# Design review: a nanobody against Baumannia Hfq

The target was Hfq from Baumannia cicadellinicola subsp. Homalodisca coagulata. Hfq is a bacterial RNA-binding protein that helps small regulatory RNAs pair with messenger RNAs.

Target sequence: MAQGQSLQDIFLNVLRRERIQVSIYLFNGIKLQGHIESFDQFVIVLKNTISQMVYKHAVSTIVPSKFVSHYANNSSNYSNHSGDRN

Starting nanobody: QWQLVESGGGLVQAGGSLRLSCTASGFTFSIHVMGWYRQTAGNEREWVAFIFSTGSTYYADSVKGRFTISRDNAKNTVYLQMNSLKPEDTAVYYCATPLFGRRGNGDYWGQGTPVTVSS

Modelled complex:
Amino acid sequence: MAQGQSLQDIFLNVLRRERIQVSIYLFNGIKLQGHIESFDQFVIVLKNTISQMVYKHAVSTIVPSKFVSHYANNSSNYSNHSGDRN
Amino acid sequence: QWQLVESGGGLVQAGGSLRLSCTASGFTFSIHVMGWYRQTAGNEREWVAFIFSTGSTYYADSVKGRFTISRDNAKNTVYLQMNSLKPEDTAVYYCATPLFGRRGNGDYWGQGTPVTVSS
């Protein structure tokens, strides 16, 4: 078993495991957003409202977002703040 | 064409420090994740650290608290500050970035810079 995994695999695994929001830039100029649900050698499954299969051959780059709180911050007003020690 | 050039390797005593640099060209450095790998003789390459375009950093357990990855987007350069070095840190260190869409999938690699930590 080849355990010297590529940086691509390590990078994608961190994004998947930590459910980090990403932008996937395609060579045709399209930008997709979501989190990585799964991937293999050829494809990435990107999840937002739906799951969609993204072929790695179409990808220009994958750009992670900063950490985002998922408590109701974007739907209404600020209700909490905790960034001083995180 | 893409280029990654590592520098800063050398001989250092255990407990010492060393700073590696990797200068990139041929792609938009500021939006790419950059990472470091290392390889000891007779072993597979081991992931060391990577840094997102956002500045977020991730480390292998074996180097947490001792190594710090950083980047300077104006200089197209990623750094690895290695403190409290141990003999087991002896390896050739490689800068890398993921490669998508271009001639397949995988990583683009630099040539490596050797680091020797003497006891």

The site lay along Hfq's N-terminal helix, where the hydrophobic L7, I10, F11, L12 and V14 sat among the polar Q8 and E18. It extended into the preceding loop and across the stretch from K56 to K66. The starting nanobody met this surface with all three complementarity-determining regions (CDRs) and several framework residues. Numbering is sequential along each chain and follows no antibody scheme.

All structures and binding outcomes here were predicted by computer, and none was measured. Each mutant was built on and compared with the current lead, initially the starting nanobody.

## 1. T97F

T97, at the base of CDR3, only grazed Hfq L7. Replacing it with phenylalanine was predicted to be tolerated, with no clear gain, so the current lead stayed. The ring found no steady partner. The pose shifted, and binder Y37 lost its hydrogen bond to the Hfq L7 backbone while binder R45 gained one to the Hfq Q5 backbone. The added bulk seemed merely to redistribute contacts.

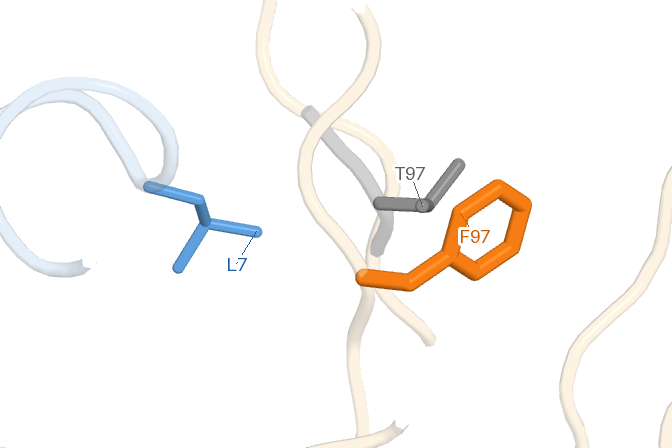
T97F near Hfq L7, with the old side chain in gray, the new one in orange and the target in blue. These views use one predicted model apiece and draw its polar contacts as dashes; the text counts only contacts that most of the models share.

## 2. I31L and F52W

I31 in CDR1 lightly touched Hfq T61 and V63, while F52 in CDR2 lay against Hfq F11, V14, L15, I20 and P64. Together the mutations were predicted to be damaging, and neither was kept. L31 retained only a faint contact with Hfq V63. W52 reached the same partners as before, but binder F50 lost Hfq F11. The larger indole may have crowded its neighbor, although the effects of the two mutations could not be separated.

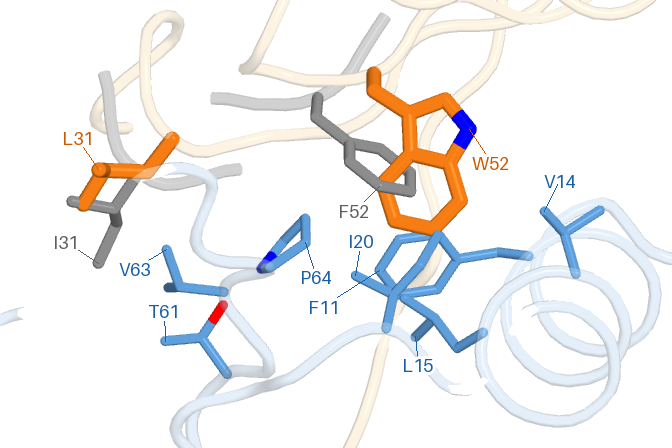
I31L and F52W with Hfq F11, V14, L15, I20, T61, V63 and P64.

## 3. P98V

P98 in CDR3 rested against Hfq L7, Q8 and F11. Valine here was predicted to be advantageous, and this mutant became the current lead. V98 touched the same residues, and binder E44 lost a hydrogen bond to the Hfq G4 backbone, so the contacts did not explain the gain. A small branched side chain may have fitted the helix more snugly, or removing the proline ring may have relaxed the loop.

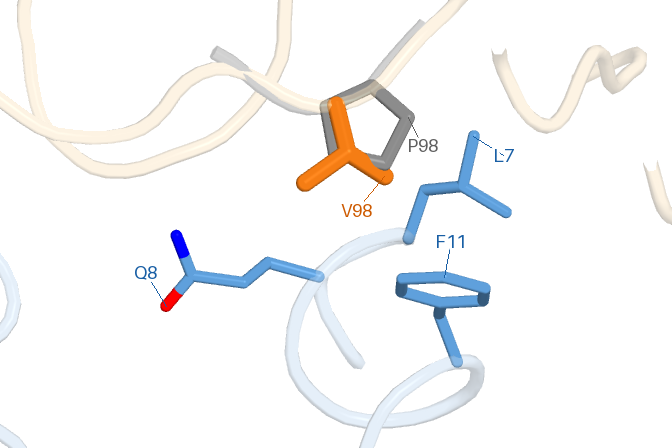
P98V against Hfq L7, Q8 and F11, with the unmutated binder superimposed on the new pose.

## 4. V33I

This mutation added one carbon to V33 in CDR1, which contacted Hfq F11. The predicted effect was damaging, and valine stayed. I33 reached Hfq L7 as well as F11, but CDR2 gave ground: F50 lost Hfq V14, F52 lost Hfq I20 and T54 lost Hfq P64. Those losses plausibly outweighed both the local gain and new framework contacts with Hfq's N terminus.

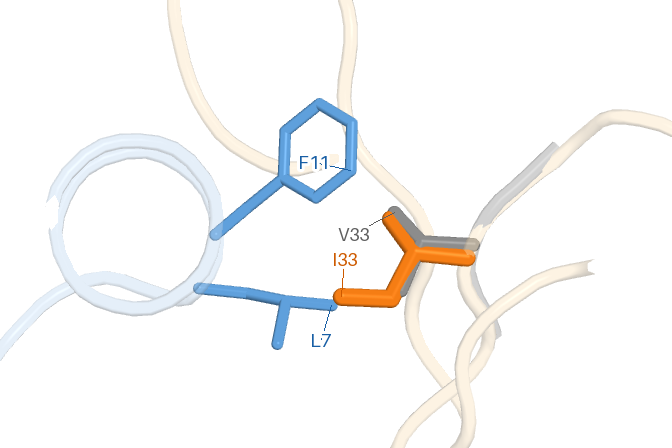
V33I beside Hfq L7 and F11.

## 5. D107I

D107 in CDR3 sat against Hfq S6 and L7 and hydrogen-bonded to the backbone of L7 and Q8. Isoleucine was predicted to be severely damaging and was discarded. It still touched Hfq S6 and L7, but the hydrogen bonds disappeared, as did the one from binder N105 to Hfq Q8. Backbone NH groups at the start of a helix lack partners within it, so aspartate probably supplied a cap that a hydrocarbon could not.

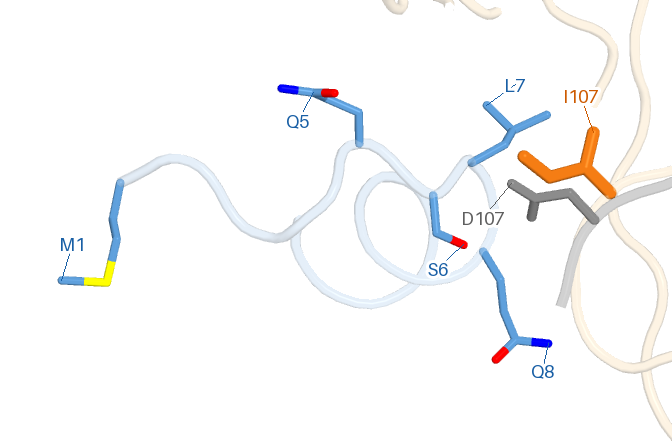
D107I with Hfq M1, Q5, S6, L7 and Q8.

## 6. V98L

Leucine replaced the binder's V98, which contacted Hfq L7, Q8 and F11. The prediction marked this as damaging, leaving the current lead in place. L98 kept Hfq L7 and F11 but lost Q8. Binder Y37 also lost its hydrogen bond to the Hfq Q5 backbone, and binder F50 parted from Hfq V14. Both side chains are hydrophobic, so leucine's length or branching was the likely problem.

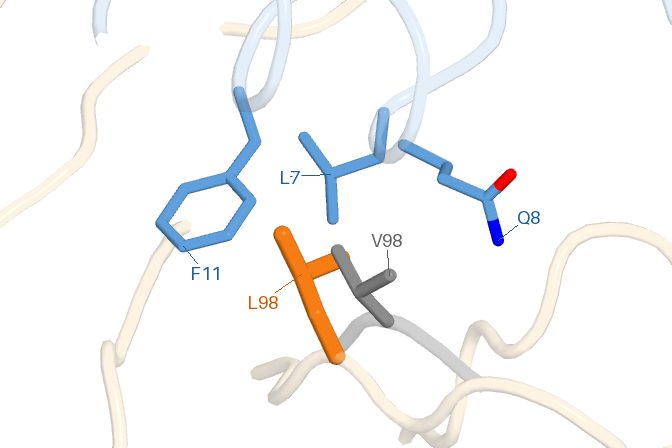
V98L facing Hfq L7, Q8 and F11.

## 7. F52L

The ring of F52 in CDR2 spanned Hfq F11, V14, L15, I20 and P64. Reducing it to leucine was predicted to be advantageous, and F52L joined P98V in the current lead. In this model L52 contacted only Hfq F11, while binder E44 regained its hydrogen bond to the Hfq G4 backbone. The reduced packing offered no obvious explanation, though a smaller residue may have let the surrounding interface settle more comfortably.

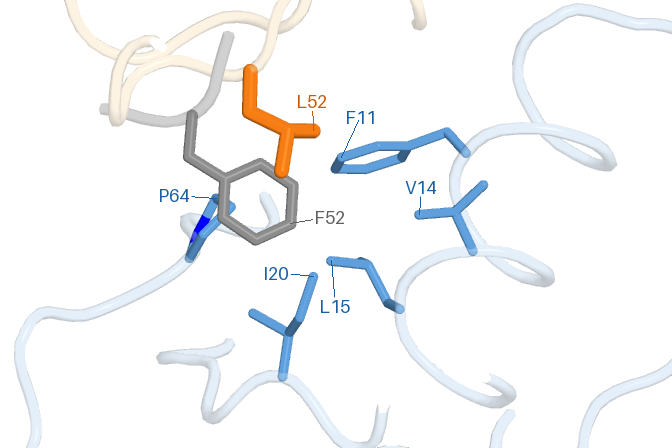
F52L with Hfq F11, V14, L15, I20 and P64.

## 8. V98Y

Tyrosine took the place of binder V98, opposite Hfq L7, Q8 and F11. It was predicted to be strongly damaging and was dropped. Y98 kept Hfq Q8 and F11, lost L7, and formed hydrogen bonds to Hfq T61 and the I62 backbone. The long ring apparently reached toward the strand at the expense of a close fit on the helix, and the new polar contacts did not compensate.

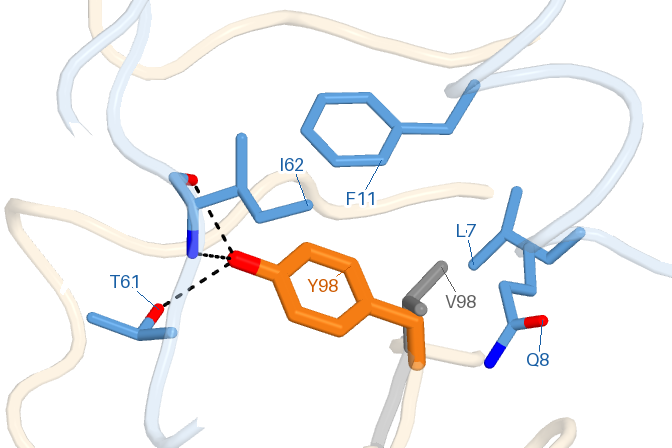
V98Y among Hfq L7, Q8, F11, T61 and I62.

## 9. T57A and L99R

T57 in CDR2 had no steady contact with Hfq, and L99 in CDR3 hydrogen-bonded through its backbone to Hfq Q8. The pair came out as advantageous in the prediction, so both entered the current lead. A57 likewise had no steady partner, and R99 only brushed Hfq Q8. These contacts did not account for the improvement, and neither mutation could be credited alone.

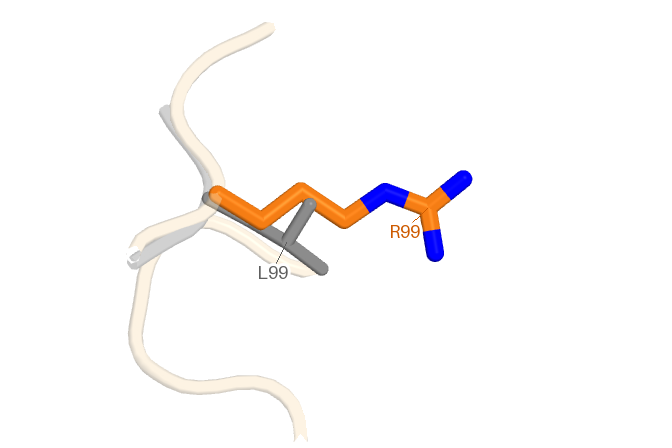
L99R, with no Hfq residue near enough to be drawn.

## 10. F50W and R102Y

F50 in CDR2 covered Hfq L7, I10 and V14, whereas R102 in CDR3 skimmed Hfq F27 and H57. This mutant was predicted to be severely damaging and went no further. W50 exchanged Hfq V14 for F11, while Y102 settled against Hfq F27 and made a backbone hydrogen bond with H57. Binder Y37 lost its bonds to the Hfq Q5 and L7 backbone, and binder Y58 lost its bond to Hfq E18. An oversized W50 may have unseated the helix, but Y102 could also have contributed.

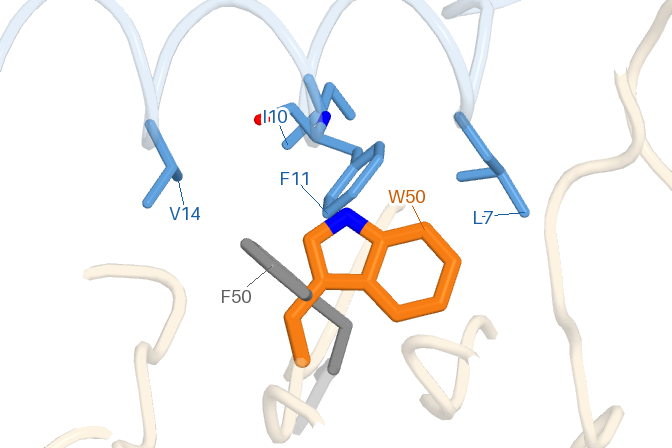
F50W over Hfq L7, I10, F11 and V14.

## 11. I31N

In the current lead, I31 of CDR1 lay against Hfq T61 and V63. Asparagine was predicted to be tolerated but offered no advantage and was not adopted. N31 kept only Hfq V63, while binder T54 gained a hydrogen bond to Hfq K66 and binder F100 reached Hfq K56. This edge of the interface did not seem to require a hydrophobic side chain.

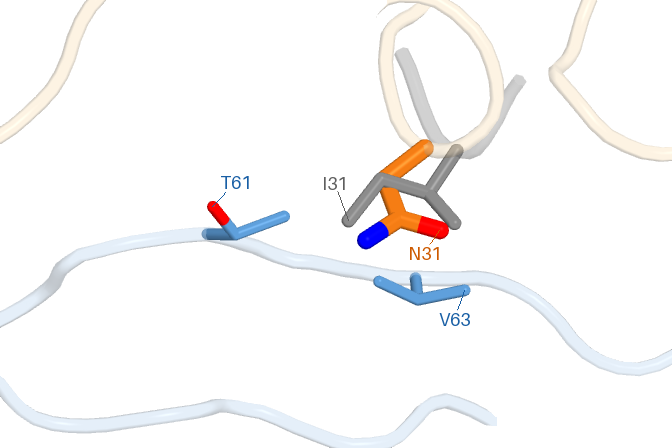
I31N next to Hfq T61 and V63.

## 12. F100Q

F100 in CDR3 nestled among Hfq Q8, F11, L12, V59 and I62. Glutamine was damaging in the prediction, so phenylalanine remained. Q100 hydrogen-bonded to Hfq Q8 and still touched V59, but lost F11, L12 and I62. Binder G101 also lost its backbone bonds with Hfq K56 and V59. The ring probably filled a hydrophobic recess between helix and strand and held the adjoining backbone in position.

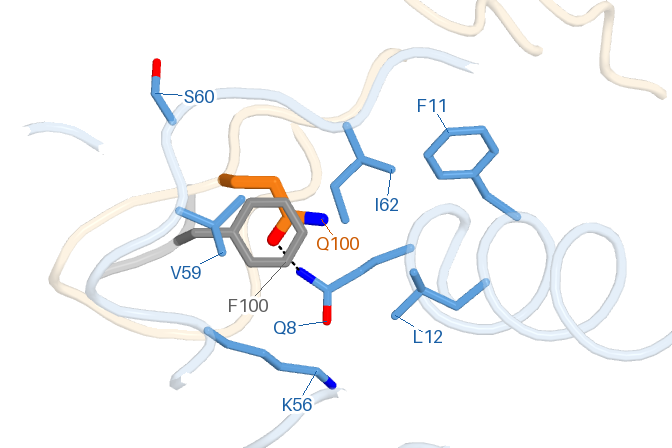
F100Q amid Hfq Q8, F11, L12, K56, V59, S60 and I62.

## 13. V33I

Binder V33, still against Hfq F11, was again changed to isoleucine, now alongside F52L, T57A and L99R. This time the mutation was predicted to be tolerated, although it did not displace the current lead. I33 again added Hfq L7, while binder V98 lost Hfq F11. The CDR2 losses of mutant 4 did not recur, which suggested that the room available here depended on nearby residues, perhaps the smaller L52.

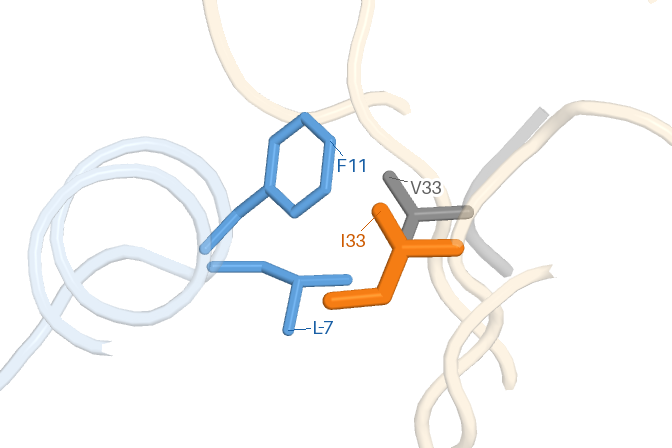
V33I with Hfq L7 and F11.

## 14. R102P

R102 in CDR3 made only glancing contact with Hfq F27 and H57. With proline the predicted result was essentially unchanged, and arginine was retained. P102 leaned on Hfq F27, and the backbone of binder R45 and E46 gained bonds to Hfq Q5. However, binder T54 lost Hfq P64 and binder V98 lost Hfq F11. The arginine's charge and reach appeared dispensable.

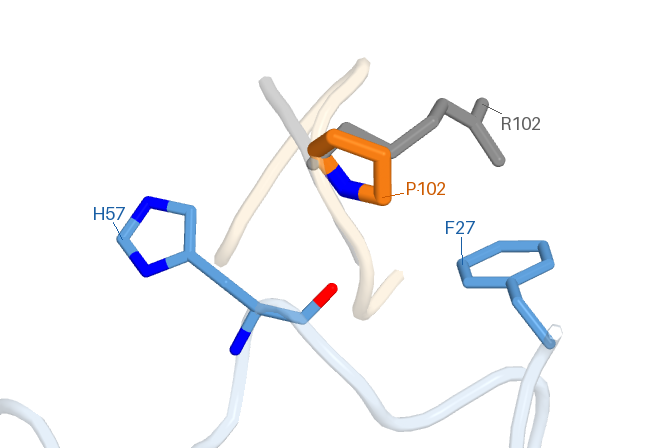
R102P near Hfq F27 and H57.

## 15. V98R

Arginine replaced binder V98 in its seat against Hfq L7, Q8 and F11. The predicted damage was severe, and the current lead stood. The complex could not be modelled reliably, so no new contacts could be assigned. A long, charged side chain was presumably hard to accommodate in a confined and mostly hydrophobic space.

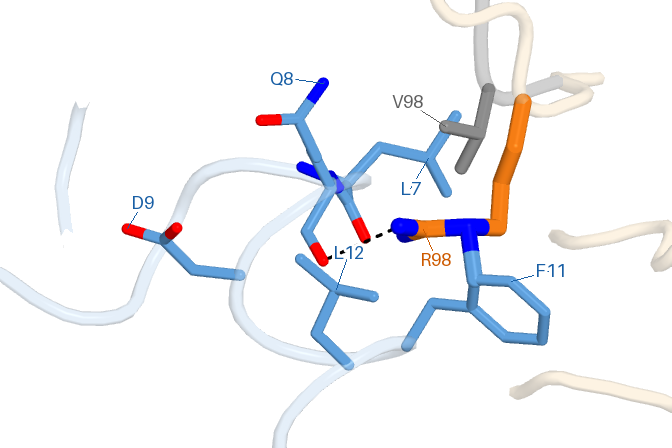
V98R with Hfq L7, Q8, D9, F11 and L12.

## 16. R102M and D107I

Binder R102 lay at the fringe of Hfq F27 and H57, while binder D107 touched Hfq S6 and L7 and bonded to the L7 and Q8 backbone. Changing both was predicted to be damaging, and neither mutation was carried forward. M102 had no steady contact, and I107 again preserved the packing without the hydrogen bonds. Binder G101 lost its bonds to Hfq K56 and V59, and binder N105 its bond to Hfq Q8. Given mutant 5, D107I was the likelier cause.

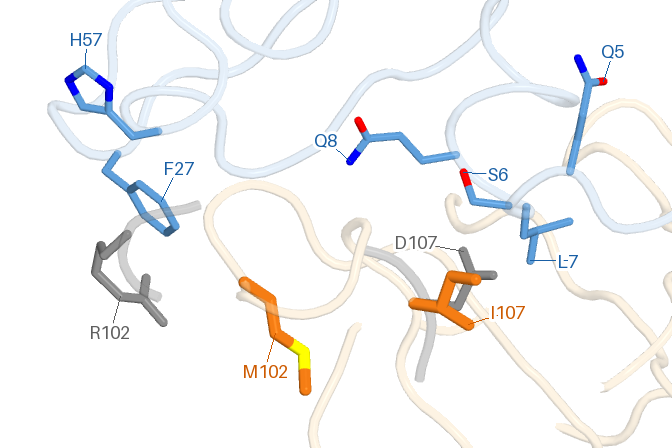
R102M and D107I with Hfq Q5, S6, L7, Q8, F27 and H57.

## 17. H32N

H32 in CDR1 just reached Hfq T61. Asparagine was predicted to be tolerated without benefit, so histidine stayed. N32 made a similarly faint contact, and the backbone of binder G101 traded its bond to Hfq K56 for one to H57. This side chain seemed to contribute little to the interface.

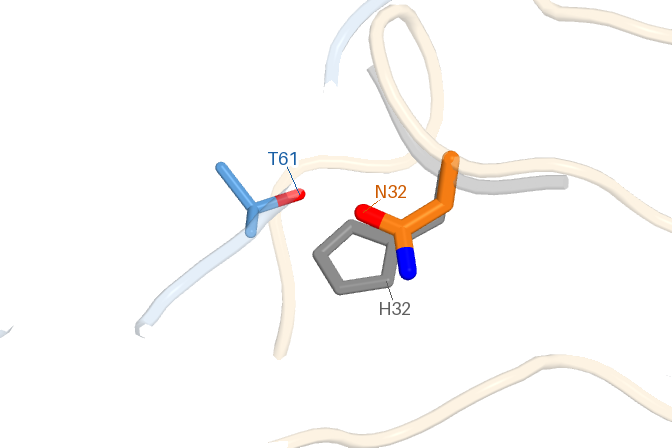
H32N beside Hfq T61.

## The final design

The best design was mutant 9, carrying F52L, T57A, P98V and L99R. It was predicted to be far better than the starting nanobody, and its interface was modelled with confidence.

Final sequence: QWQLVESGGGLVQAGGSLRLSCTASGFTFSIHVMGWYRQTAGNEREWVAFILSTGSAYYADSVKGRFTISRDNAKNTVYLQMNSLKPEDTAVYYCATVRFGRRGNGDYWGQGTPVTVSS

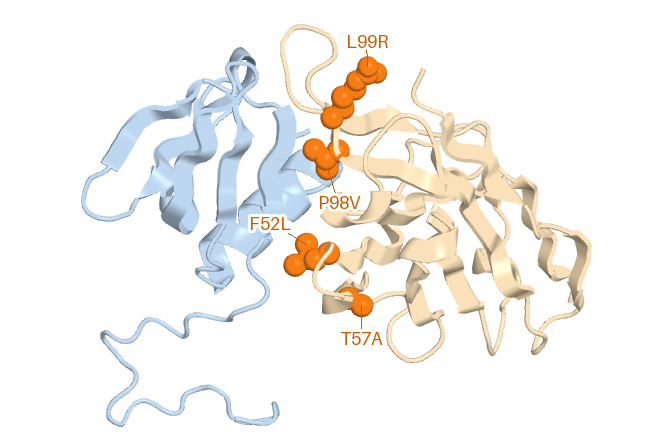
The whole final complex, with Hfq in pale blue, the nanobody in pale orange and side chains that differ from the start as orange spheres.

## What this target wants from a binder

In CDR3, the predictions favored a compact hydrophobic residue at 98, against Hfq L7, Q8 and F11, with valine the best of those tried. They favored phenylalanine over glutamine at 100, between Hfq's helix and strand, and aspartate over isoleucine at 107, where it bonded to the backbone at the start of the helix.

In CDR2, they favored leucine at 52, which touched Hfq F11 and P64 in the final model. Beside it, binder F50 covered Hfq L7, I10 and V14, and V33 of CDR1 met Hfq F11. Binder Y37, W47, T54, Y58, G101 and N105 also contributed contacts but were never varied. Positions 31, 32, 97 and 102 each accepted a substitution without benefit, and A57 and R99 were supported only as a pair.

The predictions argued against larger or charged residues at 98, a polar replacement at 100 and loss of the hydrogen-bond acceptor at 107. Tryptophan at 50 or 52 was also suspect, although each was tested only with another mutation. Overall, they favored closely fitting hydrophobic side chains and a capped Hfq helix over added bulk.